User: The target is the divalent cation tolerance protein CutA from a Gammaproteobacteria bacterium: MNRMSDMNDYIMIFSTCPGSITAKQIAQDLVANSRAACVNVIPGVHSYFKWGNKVDVKEEYLLVIKTRADLFEQVKKDILSLHPYELPEIISVPLKDGFDGYLNWVNQVTK

The starting design is a 70-residue minibinder: GKTGAELRQERLERIIREAEEVVRRGETDREKLRELKQLAKEWADAIGKIDEEAAAQLIRLMAQIAELLQ

In silico complex, binder last:
């Protein structure tokens, strides 16, 4: 059993941004500061949500952030420092499985 | 530590200061100007109902940056 791959759980963190420059800045900051191994920026997201008594829709950018589970709070703080929303979406799911080489790389490049 | 609202306010203030500085010095880097103008637009749209005065300031700075881009 590889002790390094058993030391940390891994997560994907999802966050939505109002535009491409905000998304770029968050993605670059997270990778540059080693808070995430990789960030996907996905355009063309239509977010439907209730605001007051009616359903609104916004076109947004989705960030898919791959990192170690123990970095969630640091990623959250970094996003909050760059995000224009009062209540930004910052949620995570655990990775059940992954290719060992990739997950080992995630562990190696994050701190 | 700082709250999310405090962090957001600090970032907003930095964006405004950077936009003011690029206008003041007549920045010539067109890619930098385009990115800053778009960032200012994204923030103005997002905060419009929360801080109308800051949103209006960002819109004015966007117009000034647009003049530099022409």
């Amino acid at each position: 059993m590889n002790r390094m791959s058993d030391m940390n759980d891994y997560i994907m963190i999802f966050s939505t941004c109002p535009g491409s420059i905000t998304a770029k800045q968050i993605a670059q900051d997270l990778v540059a500061n080693s808070r995430a191994a990789c960030v996907n920026v996905i355009p063309g997201v239509h977010s439907y949500f209730k605001w007051g008594n009616k359903v609104d829709v916004k076109e947004e950018y989705l960030l898919v952030i791959k990192t170690r589970a123990d970095l969630f709070e640091q990623v959250k703080k970094d996003i909050l420092s760059l995000h224009p929303y009062e209540l930004p979406e910052i949620i995570s799911v655990p990775l059940k499985d992954g290719f060992d080489g990739y997950l080992n790389w995630v562990n190696q490049v994050t701190k | 530590g700082k709250t999310g609202a405090e962090l957001r306010q600090e970032r907003l203030e930095r964006i405004i200061r950077e936009a003011e500085e690029v206008v003041r010095r007549g920045e010539t880097d067109r890619e930098k100007l385009r990115e800053l103008k778009q960032l200012a637009k994204e923030w103005a749209d997002a905060i419009g109902k929360i801080d109308e005065e800051a949103a209006a300031q960002l819109i004015r700075l966007m117009a000034q940056i647009a003049e530099l881009l022409q």

Where do they meet?

Reply: Every structure and binding effect here is predicted by computation rather than measured. The site spans two helical stretches of CutA, around I21 and L80, and the loop from H83 to E86. The binder's first helix contributes L7, R8 and R11, and its second contributes E35, Q38, L39, E42, W43, A46 and I50. Each substitution goes into the working design, the best one so far.

User: True or false: R11N with L39A strengthens binding.

Reply: False; predicted binding gets far weaker. R11 hydrogen-bonds to target Q25 and rests against S81 and L82, while binder L39 covers target I21 and Q25. Shortening both plausibly removes that support, and no reliable bound arrangement emerges.

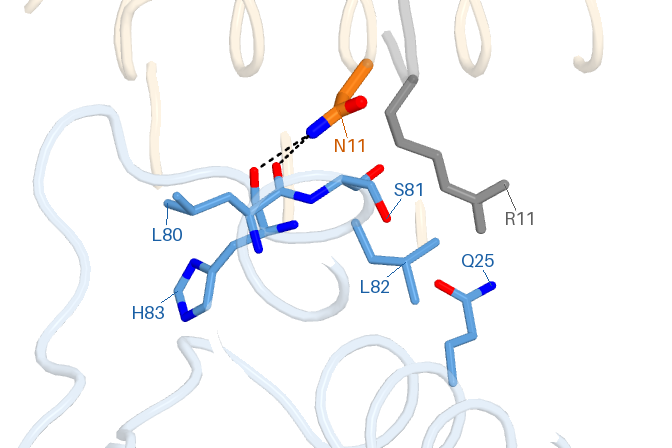
R11N near target Q25, S81 and L82, with the old side chain gray, the new one orange and target residues blue. Each close-up shows one of several predicted models, with close polar atoms joined by dashes; the description keeps to bonds found in a majority of the models.

User: Classify the effect of L7Y on binding as increased, decreased or unchanged.

Reply: Essentially unchanged, as modelled. Tyrosine lies against target L80 and S81 as leucine does. Contacts appear elsewhere, including a salt bridge from binder R8 to target E86, while binder E35 leaves target I21. With no net gain, L7 stays.

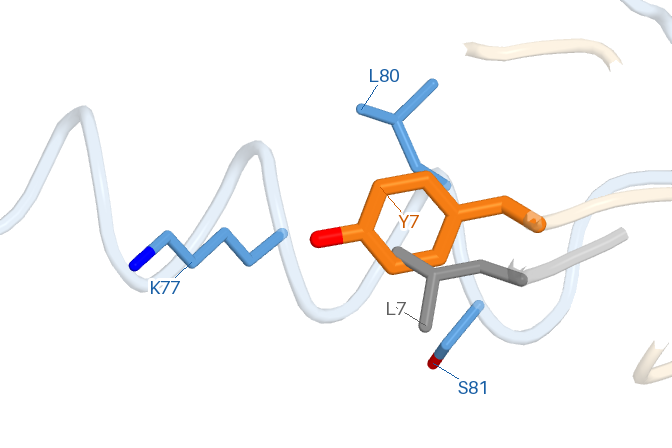
L7Y beside target K77, L80 and S81.

User: Is E35M with E42N a gain-of-affinity pair?

Reply: No, it sharply reduces predicted affinity. E35 forms a salt bridge with target K24. E42 hydrogen-bonds to the backbone of target S20, I21 and T22, at the start of a helix, where negative charge is favorable. Both charges disappear, and the design has no dependable placement.

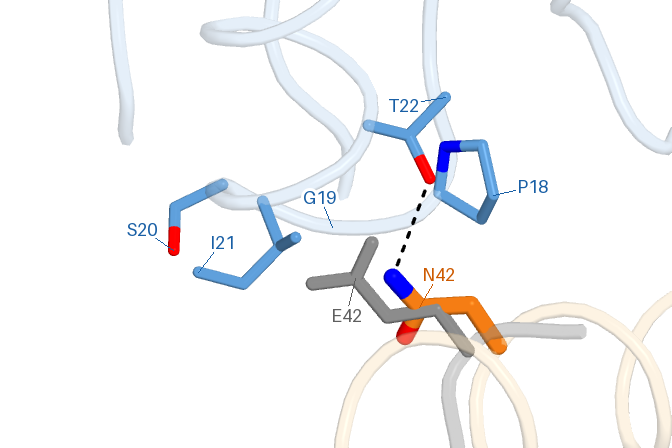
E42N beside target S20, I21 and T22.

User: Assuming the R11Q variant were built, would it beat the working design?

Reply: Most likely, yes; predicted binding improves. Glutamine keeps the contact with target L82, though here it loses those with Q25 and S81. The contacts don't explain the gain. R11Q enters the working design.

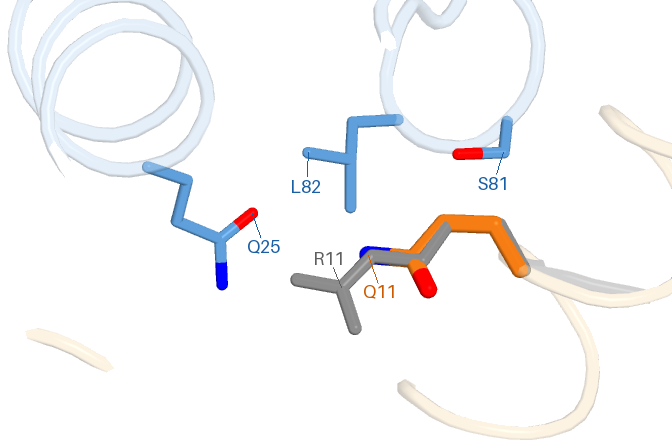
R11Q beside target Q25, S81 and L82.

User: Which direction does affinity move with E42Y?

Reply: Steeply downward, in the prediction. No convincing complex forms, probably because a bulky, neutral ring cannot reproduce glutamate's hydrogen bonds to the start of the target helix.

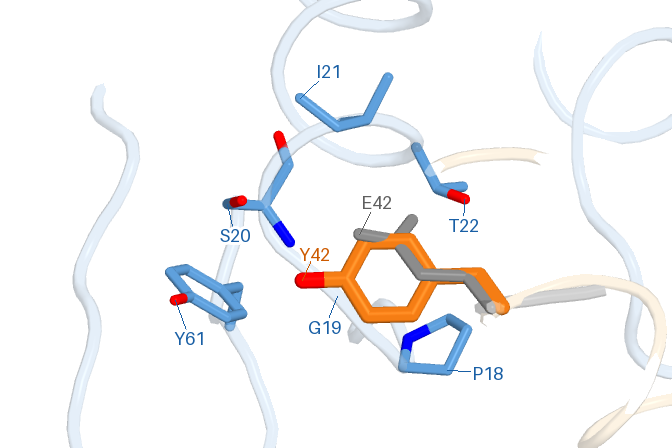
E42Y overlaid on the earlier design's pose, near target S20, I21, T22 and Y61.

User: If E35D and E42D were made, would you call the result a stronger or weaker binder?

Reply: Much weaker, by prediction. D35 still touches target I21 but loses the salt bridge to K24. D42 meets target P18 and makes none of glutamate's hydrogen bonds. Both charges survive on side chains one carbon shorter, so reach appears to matter.

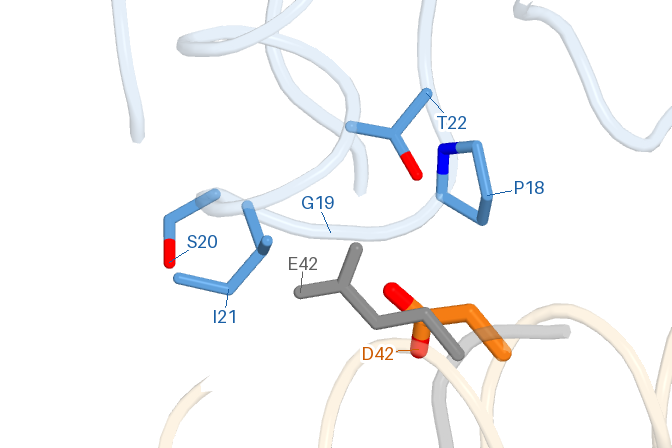
E42D near target P18, S20, I21 and T22.

User: True or false: E42R with A46M strengthens binding.

Reply: False; computed binding gets far weaker, with no trustworthy placement. Arginine brings positive charge to a helix end that suits negative charge, and methionine may crowd target P84 and Y85, where the small A46 fits. Either could be responsible.

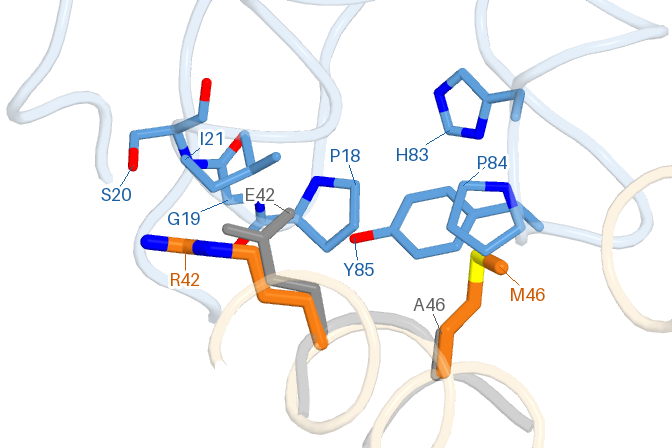
E42R and A46M overlaid on the earlier design's pose, near target S20, I21, P84 and Y85.

User: Is binding increased, decreased or unchanged with L7E?

Reply: Greatly decreased, as modelled. Leucine touches target L80 and S81, whereas glutamate keeps only S81. A charged group is probably a poor partner for the target's hydrophobic L80.

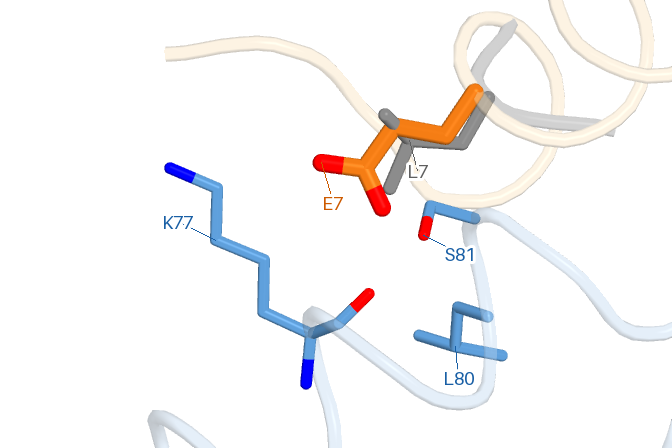
L7E beside target K77, L80 and S81.

User: Are R8W and I50L together gain-of-affinity substitutions?

Reply: No, expected affinity falls a long way. In the working design, R8 lies along target P84, Y85 and E86, forming a salt bridge with E86, which binder I50 also touches. The new design cannot be placed reliably. Losing the charge pair is a plausible cause, though I50L may contribute.

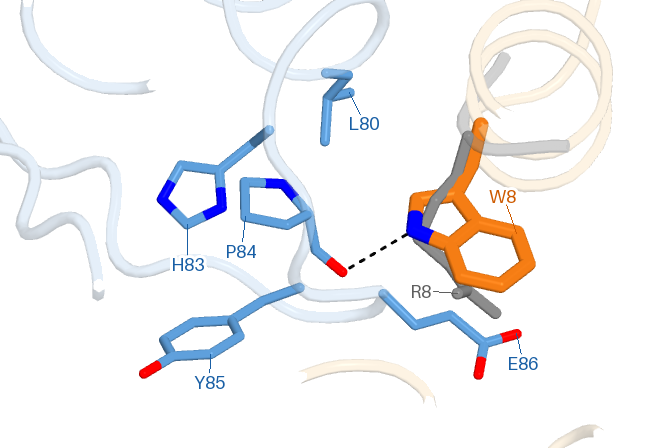
R8W beside target P84, Y85 and E86.

User: If built, would R14L beat the working design?

Reply: Probably not; it is predicted to fall short. R14 only grazes target S81, and leucine makes no lasting contact. So small a contact change doesn't readily explain the loss.

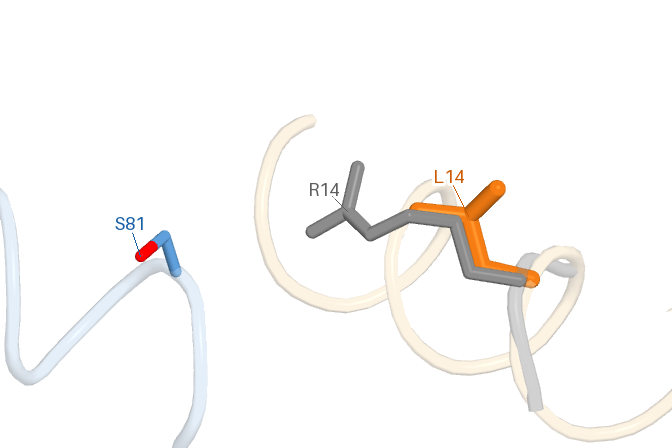
R14L near target S81.

User: Which way does affinity move with R8L?

Reply: Far downward, as computed, and the binder finds no settled position. Leucine cannot pair with target E86. This substitution comes alone, so it suggests that arginine's charge, reach or both matter along that loop.

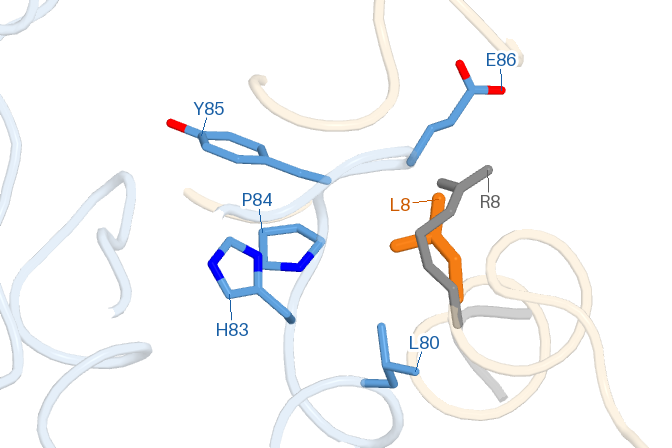
R8L overlaid on the earlier design's pose, near target P84, Y85 and E86.

User: Would E10A with R25S make a stronger or weaker binder?

Reply: Weaker, in the prediction. Neither binder position holds a contact with CutA before or after. Elsewhere, binder A46 gains target P18 and binder I50 loses target E86, so the effect may be indirect.

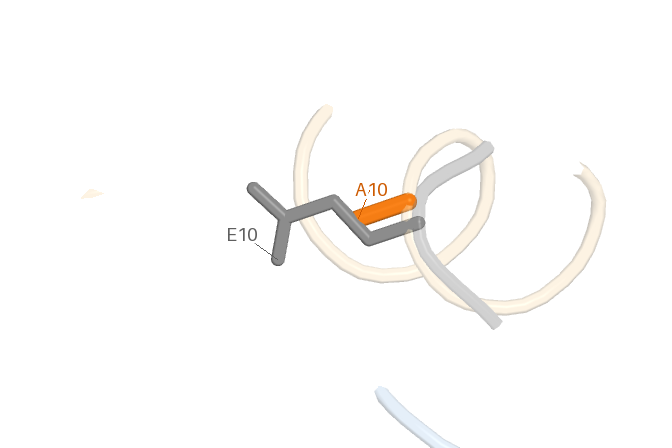
E10A, with no target residue close enough to draw.

User: True or false: Q38F with I50N strengthens binding.

Reply: False; modelled binding gets weaker. Q38 sits against target I21 and I50 against target E86, but their replacements only brush those partners. Looser packing at either spot could account for it.

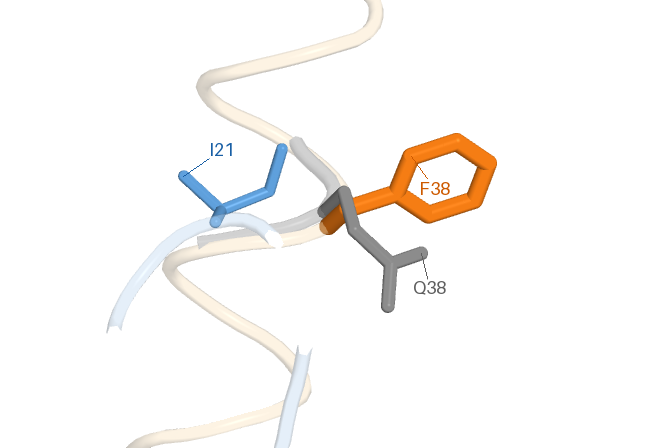
Q38F beside target I21.

User: How would you classify binding after E42W: increased, decreased or unchanged?

Reply: Decreased, by a wide predicted margin. No credible complex emerges. Like the other replacements for E42, tryptophan lacks a carboxylate able to reach the target backbone, which is the likely problem.

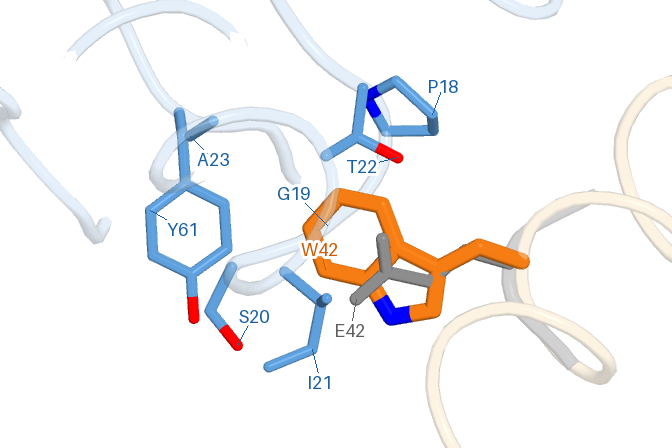
E42W overlaid on the earlier design's pose, near target S20, I21, T22 and Y61.

User: Does L39F with A46T bring a gain in affinity?

Reply: No, computed affinity drops heavily. L39 fits against target I21, and A46 against target P84 and Y85. Both replacements are larger and may crowd the interface, but the binder's position is too uncertain to tell.

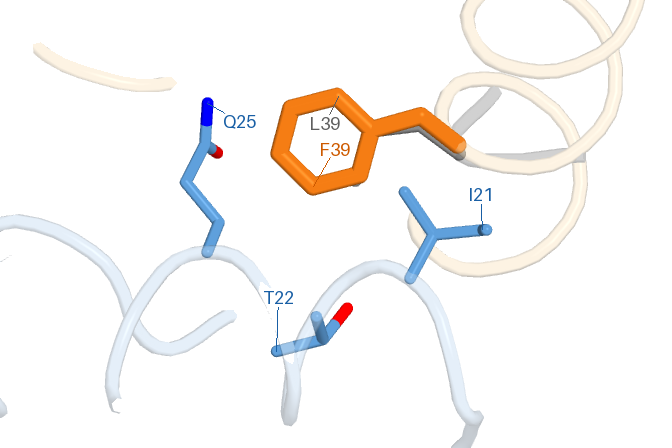
L39F beside target I21, T22 and Q25.

User: Assuming a design with R8E and L39A were built, would it beat the working design?

Reply: Probably not; it is expected to fall far short, with no well-defined complex. Glutamate would face target E86 with a like charge in place of a salt bridge, and alanine offers target I21 less surface than leucine does.

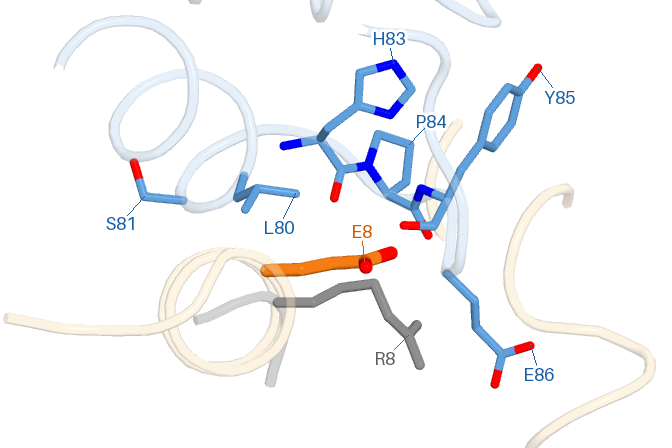
R8E overlaid on the earlier design's pose, near target P84, Y85 and E86.

User: Which direction does affinity move with G4A and K49R?

Reply: Upward, as predicted. G4 only skims target L80, whereas alanine's methyl group settles against it. K49 has no lasting contact, and arginine just reaches target W51. The added packing and alanine's preference for helices may help, but neither substitution is tested alone. Both join the working design.

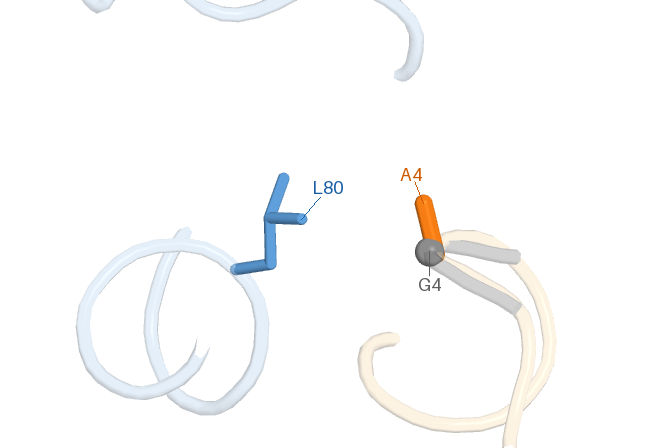
G4A beside target L80.

User: If W43I were made, would the binder be stronger or weaker?

Reply: Far weaker, as modelled. Tryptophan's broad ring lies against target H83 and P84. The smaller, branched isoleucine probably cannot span that surface, and the design has no reliable fit.

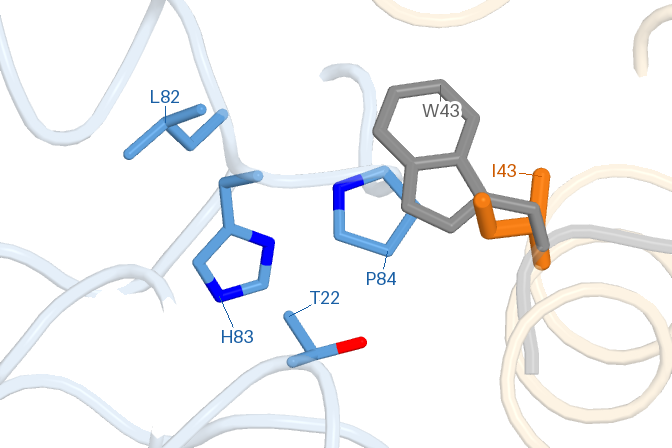
W43I near target L82, H83 and P84.

User: True or false: L7F with R14A strengthens binding.

Reply: False; predicted binding gets much weaker. Phenylalanine keeps the contacts with target L80 and S81, while alanine loses R14's light touch on target S81. A hydrogen bond from binder Q11 to target Q25, present in the current working design, also disappears. These modest changes don't fully explain so large a drop.

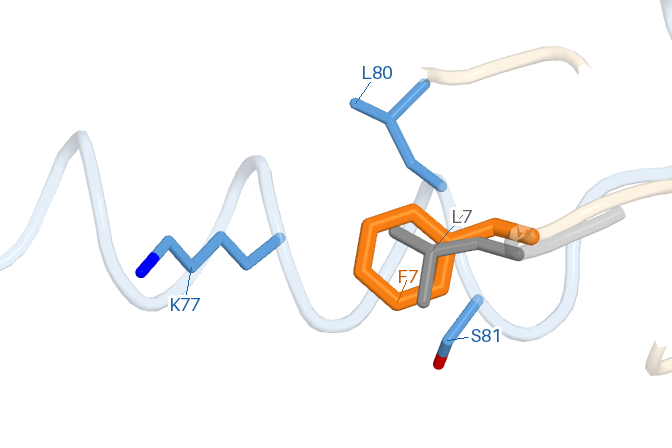
L7F beside target K77, L80 and S81.

User: Which design is best overall?

Reply: The one carrying G4A, R11Q and K49R: GKTAAELRQEQLERIIREAEEVVRRGETDREKLRELKQLAKEWADAIGRIDEEAAAQLIRLMAQIAELLQ

It is predicted to bind far better than the starting design, and its interface is modelled with confidence.

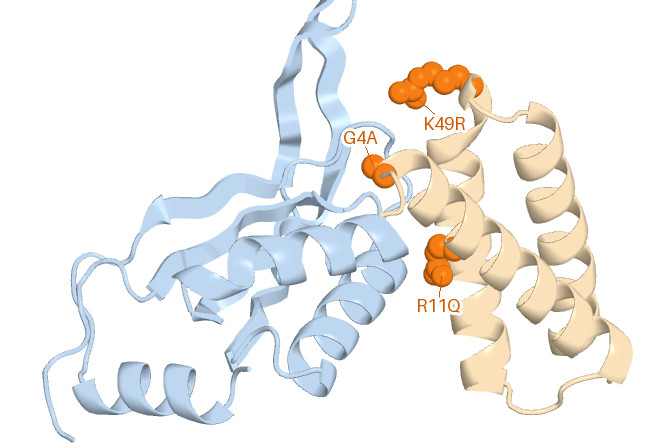
The final complex, with CutA pale blue, the binder pale orange and the side chains from G4A, R11Q and K49R as orange spheres.

User: What does this target want from a binder?

Reply: The predictions favor glutamate at binder position 42 to cap the target helix at S20 to T22, arginine at 8 along the target's P84 to E86 loop, and tryptophan at 43 against target H83 and P84. Position 7 suits an uncharged side chain that covers target L80, with leucine and tyrosine about even, and position 11 does better with glutamine than arginine. Alanine at 4 and arginine at 49 are favored as a pair.

They also support keeping binder E35, Q38 and L39 around target I21, and a small A46 and a hydrophobic I50 against the loop, although that evidence comes only from paired substitutions. They disfavor shortening, enlarging or reversing the charge of E42, removing the charge of R8, shrinking W43 or putting an acid at position 7. Even binder residues with little or no contact deserve care, since replacing R14, or E10 and R25 together, lowers predicted binding.